Researcher: The surface this nanobody covers is a mostly helical patch on an ATP-cone domain-containing protein from Candidatus Saccharibacteria.

The target sequence is MVDTMLVKRGGGLEAYDPAKLRSSLAAACKSVRAPEGEAETSAALAVARVERWLMGRPEVTTADIRRKAAEALVVYNPEAAYIYQQHKNIS

The starting binder is DVQLQESGGGLVQAGGSLRLSCAASGSVDSFDVFGWWRQAPGKEREFVARILAGRYPSLADSVKGRFTISIDSAENTLALQMNRLKPEDTAVYYCFADKYGLYWGQGTQVTVSS

In silico complex, binder last:
């Protein structure tokens, strides 16, 4: 359904991978001690929200999708959303 | 589309309690998120509490142990029980829901005097 390409910092293209995004978001939730069921639920819902934004967009940057994922995760786990941004932006 | 209406706000002295209620026009069992955010003067909205998928309550650290969030499916409402209120809890409290999009109530003022 979503066949968006990600434009990486170096200019290369990568196909959007929902499982990779979901795994990253679930990990952020678990890092702030969300139980596994809650973390998986939050990640799934956040991915669905990001995918609604991706519909009709053939290309976005990796920075764009990371920003939208953090914004989506705020709805479900604001603390995890903060950690997701900090981890990607600092380290 | 979802309509949300808050009630129960008001003025209370520090140490007191208030119970906020949010009535929803759609079935609350179908919401992905049902919760509360608040906004104090001059500040951005901040998360207070939510119930995820009708199953997982979560509260901000600043209110844990003092506030309790619950859904009443029979009344189709969300409640926020606020105990041991502090002046820093003064804000407009917004009910919000996620069901294929974000919906916000108009807000209810909570003022905690010292």
């Amino acid at each position: 359904m979503v066949d968006t390409m990600l434009v990486k910092r170096g200019g290369g293209l990568e196909a959007y991978d929902p499982a990779k995004l979901r795994s990253s978001l679930a990990a952020a939730c678990k890092s702030v001690r969300a139980p596994e069921g809650e973390a998986e639920t939050s990640a799934a819902l956040a991915v669905a929200r990001v995918e609604r934004w991706l519909m009709g967009r053939p290309e976005v940057t990796t920075a764009d999708i990371r920003r939208k994922a953090a914004e989506a995760l705020v709805v479900y786990n604001p603390e995890a959303a903060y950690i997701y941004q900090q981890h990607k932006n600092i380290s | 589309d979802v309509q949300l209406q808050e009630s129960g706000g008001g003025l209370v002295q520090a140490g007191g309690s208030l119970r906020l209620s949010c009535a929803a026009s759609g079935s609350v069992d179908s919401f992905d998120v049902f919760g509360w955010w608040r906004q104090a003067p001059g500040k951005e909205r901040e998360f207070v509490a939510r119930i995820l998928a009708g199953r997982y309550p979560s509260l901000a650290d600043s209110v844990k142990g003092r506030f309790t969030i619950s859904i009443d499916s029979a009344e189709n409402t969300l409640a926020l029980q606020m105990n041991r209120l502090k002046p820093e809890d003064t804000a407009v409290y917004y009910c919000f829901a996620d069901k294929y999009g974000l919906y916000w109530g108009q807000g209810t003022q909570v003022t905690v005097s010292s």

What holds them together?

Modeller: Structures and outcomes alike come from prediction, so real binding may differ. Numbering is sequential along each chain, not an antibody scheme. The binder's CDR2 covers target Gly37, Glu38, Thr41 and Ser42, while CDR3 meets target Arg49, Val75 and Tyr76. Framework Trp37 and Phe47 rest on target Val74 and Pro78. Each candidate is compared with the parent, the best design so far.

Researcher: Binder Leu52 packs against target Thr41, Ser42 and Tyr76, and binder Tyr56 against target Gly37 and Glu38. Would you keep L52Y with Y56A?

Modeller: Drop it; predicted binding suffers badly. No reliable complex emerges. Crowding at 52 or lost ring packing at 56 could be responsible.

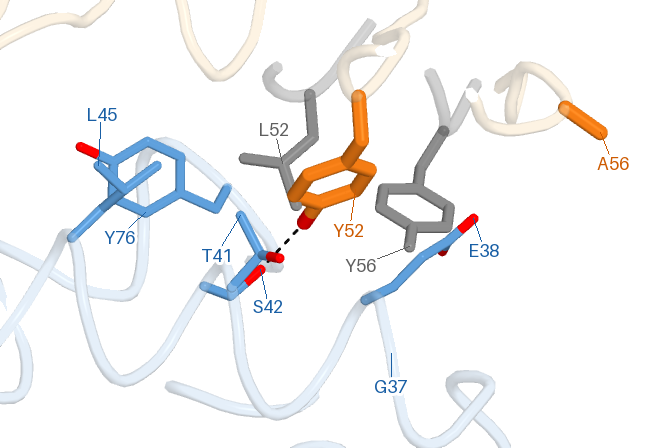
L52Y and Y56A near target Gly37, Glu38, Thr41 and Tyr76, with old side chains gray, new ones orange and target residues blue. Only one of the repeated predictions is pictured each time, with dashes for its possible hydrogen bonds; the description keeps to bonds found in a majority of the models.

Researcher: Next come V33L, L52Q, G101P and L102D. Besides changing Leu52, they replace Val33, on target Val75 and Tyr76; Gly101, grazing target Arg49; and Leu102, on target Arg49 and Val75. Better or worse?

Modeller: Far worse in the prediction, with the binder's placement uncertain. Polar groups replace two packing leucines, which may hurt, but no mutation is isolated.

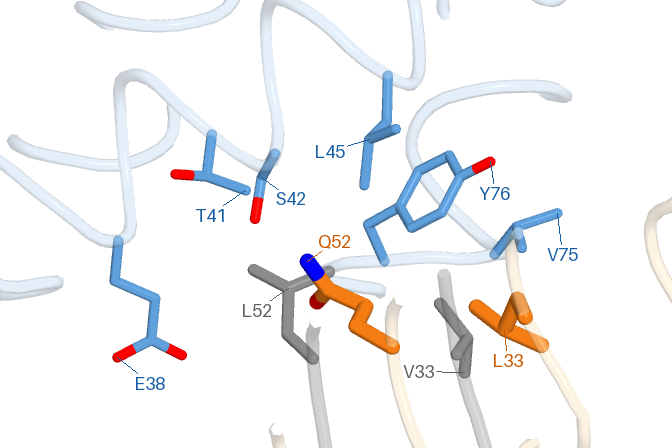
L52Q and V33L near target Thr41, Ser42, Val75 and Tyr76.

Researcher: True or false: L52P and G101A, at those same positions, would cost binding.

Modeller: True, much of the predicted binding goes, and no dependable arrangement remains. Proline restricts the backbone and might distort CDR2.

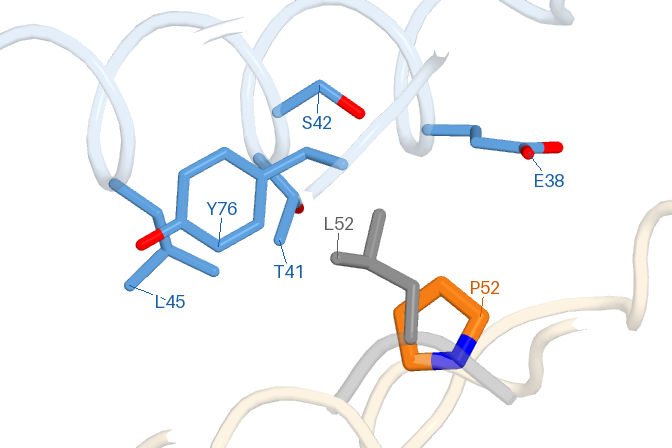
L52P, overlaid on the parent's pose, near target Thr41, Ser42 and Tyr76.

Researcher: L52M with Y56F keeps a hydrophobic chain at target Thr41 and a ring at target Gly37. Good idea or bad?

Modeller: Bad idea; modelled binding drops sharply. Even these conservative mutations leave the docking unresolved, suggesting that leucine's shape or tyrosine's hydroxyl matters.

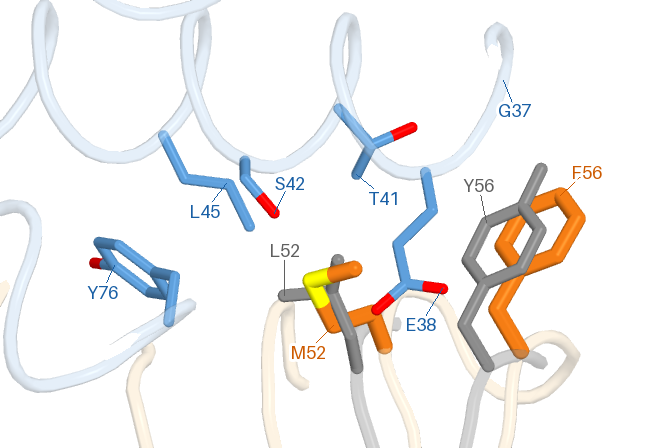
L52M and Y56F beside target Gly37, Glu38, Thr41 and Tyr76.

Researcher: Binder Ser58 just reaches target Glu38, and binder Tyr100 brushes target Arg52. Should S58R with Y100G go into affinity maturation?

Modeller: Yes; it is predicted to boost binding and becomes the parent. Arg58 forms a salt bridge with target Glu38 and packs on target Ala34, while binder Trp37 picks up target Pro78. Gly100 makes no lasting contact. The new charge pair is the likeliest reason, though removing tyrosine may contribute.

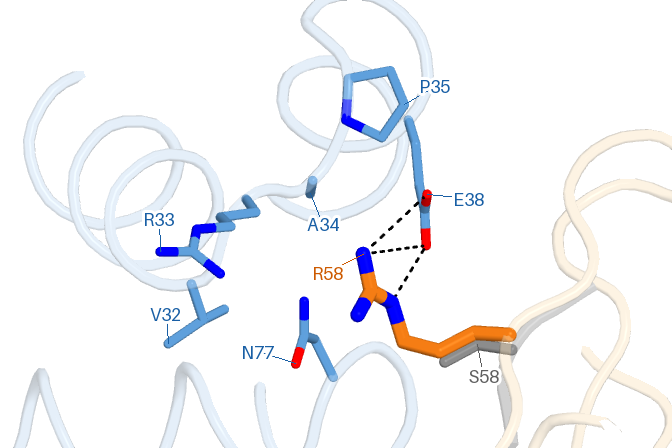
S58R near target Ala34, Glu38 and Asn77.

Researcher: Y56T replaces the ring on target Gly37 and Glu38, and G100R replaces that free glycine. Keep or drop?

Modeller: Drop it; expected binding is far weaker, without a credible pose. Threonine probably covers too little of the helix, and Arg100 could be repelled by target Arg52.

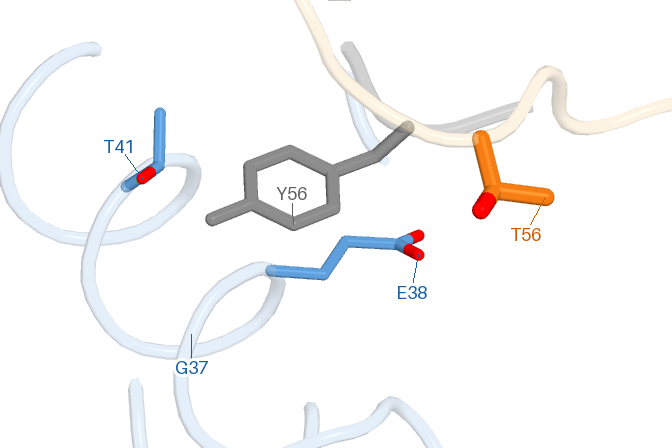
Y56T beside target Gly37, Glu38 and Thr41.

Researcher: Now D32F, V33I, R50L and G100L. Binder Asp32 lies on target Leu45 and Val33 on target Tyr76. Binder Arg50 pairs with target Glu38 and hydrogen-bonds to the target's Tyr76 backbone. How does this compare?

Modeller: Much worse by prediction, with no trustworthy binding mode. Leucine can make neither of Arg50's polar interactions, which makes it the leading suspect.

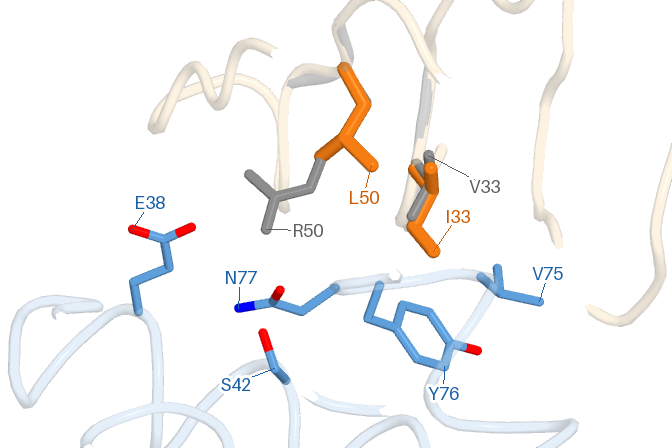
R50L and V33I, overlaid on the parent's pose, near target Glu38, Val75 and Tyr76.

Researcher: Binder Arg58 holds target Ala34 and Glu38, and Leu102 sits on target Val75. True or false: R58K with L102K costs binding.

Modeller: True; the computed loss is large. Neither lysine keeps a steady contact. Binder Asp98 also loses its hydrogen bond to target Tyr76, and Trp37 leaves target Pro78. Positive charge alone seems insufficient at 58, and at 102 it may be unwelcome near target Arg49.

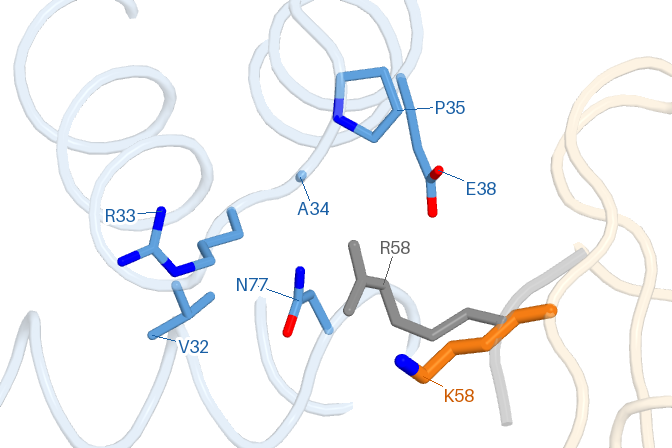
R58K near target Ala34 and Glu38.

Researcher: R58Y changes that arginine again, together with D98E. Binder Asp98 pairs with target Arg49, packs on Val75 and hydrogen-bonds to Tyr76. Good idea?

Modeller: Bad idea; predicted binding drops. Tyr58 hydrogen-bonds to target Asn77 and packs there and on Pro78, but the Glu38 salt bridge is gone. Glu98 keeps the bond to target Tyr76 and switches its salt bridge to target Arg52. Losing Arg58's charge pair plausibly outweighs the new contacts.

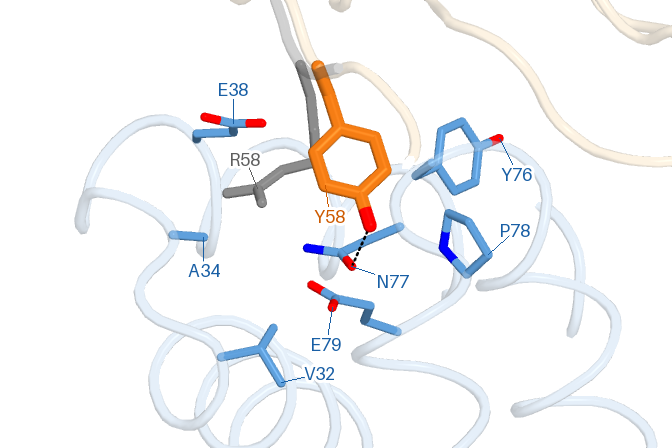
R58Y near target Glu38, Asn77 and Pro78.

Researcher: Should L52Y, R58G, F96Y and L102T go forward? They alter both CDR2 contacts just discussed at 52 and 58, plus Phe96, which skims target Val75, and Leu102, which packs there.

Modeller: No; they seem to undermine predicted binding severely, leaving no convincing complex. Glycine gives up the salt bridge, and tyrosine may crowd position 52, but their effects can't be separated.

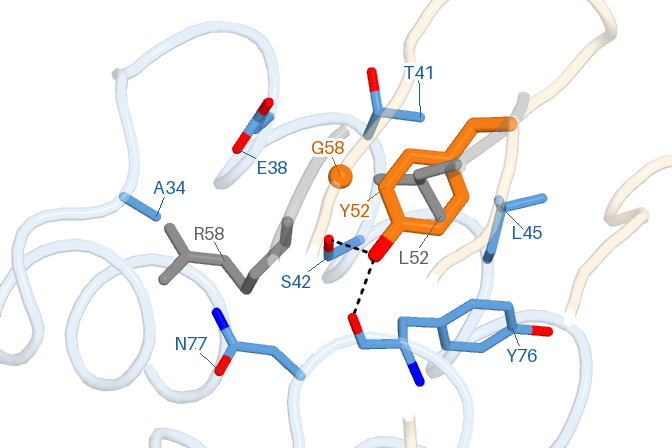
L52Y and R58G near target Ala34, Glu38, Thr41 and Tyr76.

Researcher: Binder Ala53 hardly reaches target Thr41, and Leu102 rests on target Val75. Would you keep A53L with L102I?

Modeller: Drop it; modelled binding suffers. Yet Leu53 packs on target Thr41, Ile102 on target Arg49 and Val75, and Arg58 adds target Asn77. The contacts don't explain the loss.

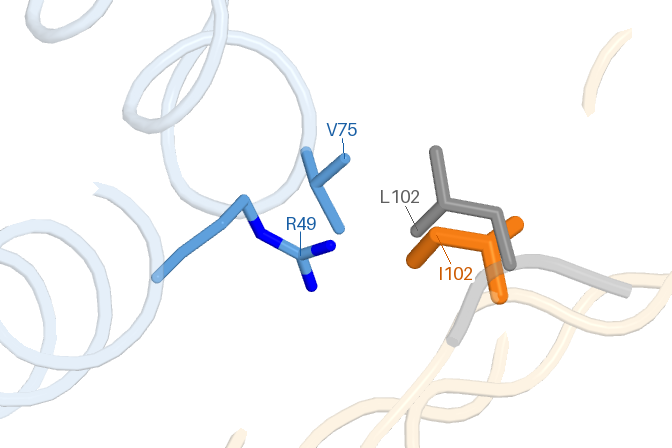
L102I beside target Arg49 and Val75.

Researcher: R50K changes the arginine linking target Glu38 and Tyr76, and Y56G removes the ring over target Gly37. Better or worse?

Modeller: Far worse, the prediction says, and the binder finds no clear seat. Lysine may not span both partners as arginine's broad tip does, and glycine has no side chain to pack.

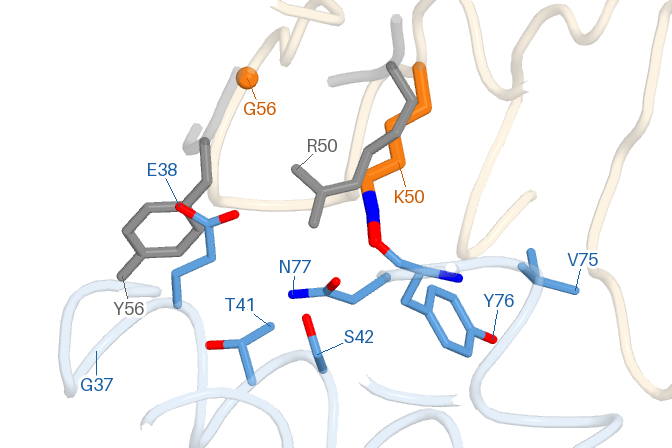
R50K and Y56G near target Gly37, Glu38 and Tyr76.

Researcher: True or false: D32A and L102F, which replace contacts with target Leu45 and Val75 respectively, cost binding.

Modeller: False; predicted binding is retained, and the parent stays. Ala32 still meets target Leu45, and Phe102 covers target Arg49 and Val75, though binder Asp98 slips off Val75 and Trp37 off Pro78. Position 32 apparently needs no charge.

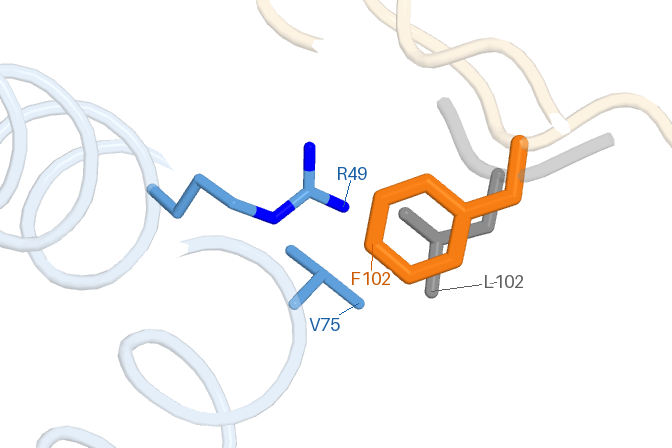
L102F beside target Arg49 and Val75.

Researcher: R58M and D98Y replace the partners of target Glu38 and Arg49. Good idea or bad?

Modeller: Bad idea; expected binding falls steeply, and the pose becomes unreliable. Neutral side chains can form neither salt bridge, which is the probable cause.

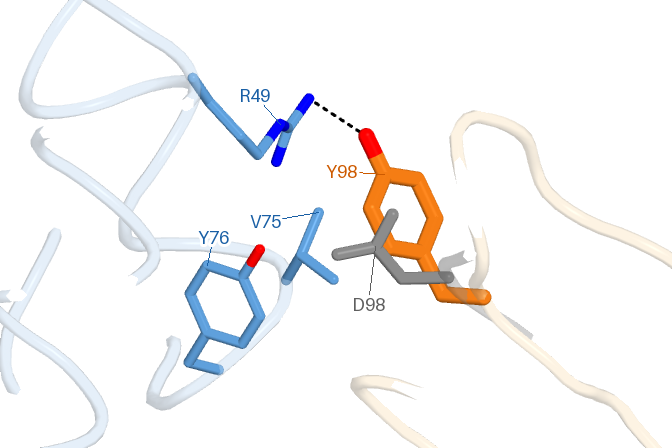
D98Y near target Arg49, Val75 and Tyr76.

Researcher: Should D32N and Y56W go into maturation? The old residues pack on target Leu45 and on target Gly37 and Glu38, respectively.

Modeller: Yes; computed binding improves, making this the parent. Asn32 stays on target Leu45. Trp56 keeps tyrosine's contacts and reaches target Thr41, while binder Leu52 adds target Glu38. Glycine leaves the helix surface exposed, so a broader ring probably fits well, though D32N may share the credit.

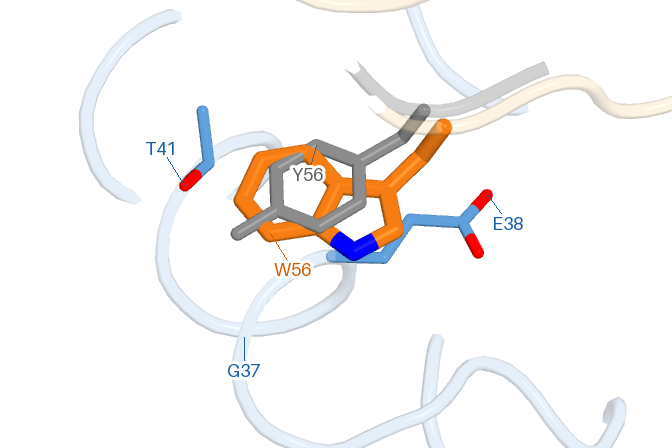
Y56W beside target Gly37, Glu38 and Thr41.

Researcher: Consider N32G, F96H, D98S and L102Q. Binder Asn32 touches target Leu45, and the other three now all pack on target Val75, with Asp98 also paired to target Arg49. Keep or drop?

Modeller: Drop it; predicted binding suffers heavily. Gly32 lets go, the other three make only glancing contact, and both the salt bridge and the hydrogen bond to target Tyr76 vanish. CDR3 has probably lost its grip.

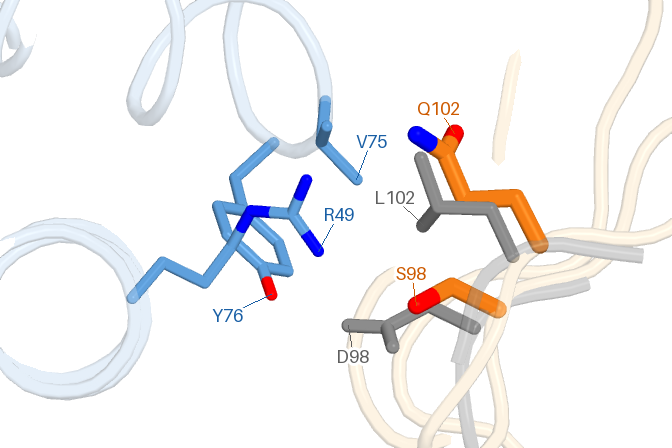
D98S and L102Q near target Arg49, Val75 and Tyr76.

Researcher: Binder Val33 rests on target Tyr76, and Leu102 on target Arg49 and Val75. Is V33A with L102T better or worse?

Modeller: Neither; predicted binding looks about equal, so the parent stays. Ala33 still reaches target Tyr76. Thr102 hydrogen-bonds to target Arg49, perhaps offsetting the Val75 packing lost at 96 and 102.

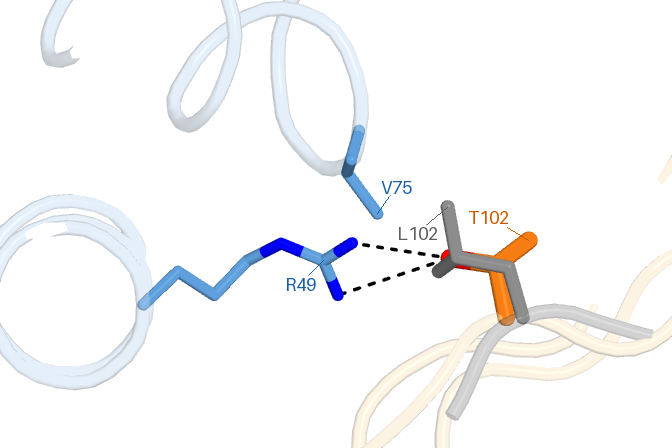
L102T beside target Arg49 and Val75.

Researcher: True or false: L102T costs binding when paired with A53I, at the alanine grazing target Thr41.

Modeller: False; modelled binding holds, without displacing the parent. Ile53 packs on target Thr41, while Thr102 only brushes target Arg49. A gain and a loss may cancel, or both may matter little.

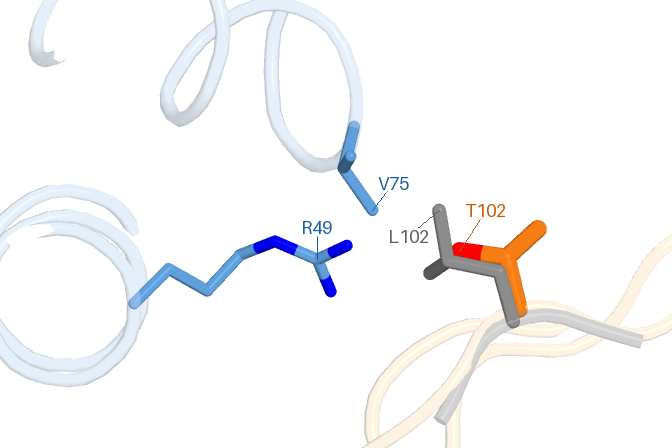
L102T near target Arg49 and Val75.

Researcher: What about A53I, P57I, D98E and G101D? Ala53 grazes target Thr41, Asp98 engages target Arg49, Val75 and Tyr76, and binder Pro57 and Gly101 have no stable contacts. Good idea?

Modeller: Good idea; predicted affinity rises, and all four carry forward. Ile53 packs on target Thr41, and Glu98 preserves aspartate's interactions, this time including Arg49. Ile57 and Asp101 stay clear of the target. Binder Arg58 gains a hydrogen bond to the target's Val32 backbone, while Leu52 leaves target Ser42 and Tyr76. CDR2 may have settled differently, but no single mutation can be credited.

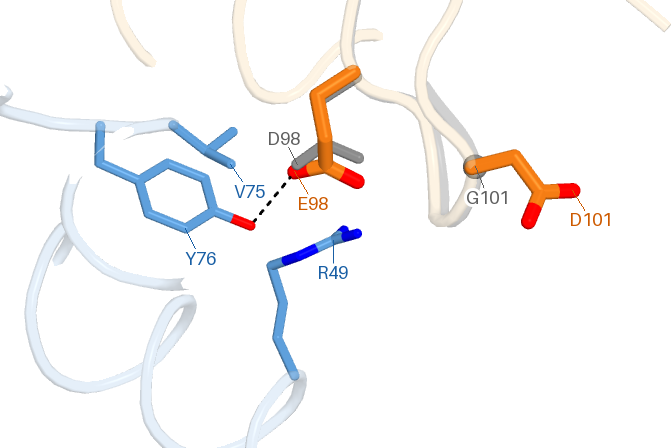
D98E and G101D near target Arg49, Val75 and Tyr76.

Researcher: Which design is best overall?

Modeller: That last candidate, with a confidently modelled interface and far better predicted binding than the start. It carries D32N, A53I, Y56W, P57I, S58R, D98E, Y100G and G101D.

Its sequence is DVQLQESGGGLVQAGGSLRLSCAASGSVDSFNVFGWWRQAPGKEREFVARILIGRWIRLADSVKGRFTISIDSAENTLALQMNRLKPEDTAVYYCFAEKGDLYWGQGTQVTVSS

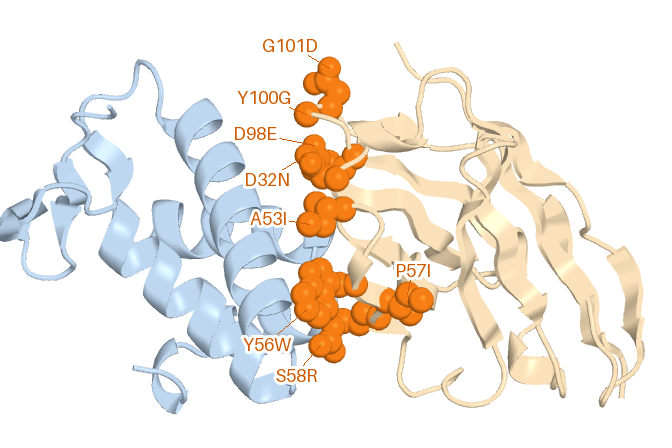
The final complex, with the target pale blue, the binder pale orange and side chains that differ from the start as orange spheres.

Researcher: So what does this target want from a binder?

Modeller: The predictions favor charge pairs on both sides of a packed core. Binder Arg50 and Arg58 both pair with target Glu38, while an acid at 98 pairs with target Arg49 and hydrogen-bonds to Tyr76. Against the target's Gly37 to Thr41 stretch, they favor a large aromatic at 56, tryptophan in the best design, beside Leu52 and Ile53. Binder Val33, Trp37, Phe47, Phe96 and Leu102 cover target Val74 through Pro78, and Gly100's backbone hydrogen-bonds to target Arg49 and Arg52.

Positions 32, 33 and 102 tolerate some variety. The predictions argue against replacing Leu52 or either arginine, even conservatively, and against shrinking 56, removing the acid at 98 or placing a charge at 102. Those mutations always came with others, so each warning is an inference.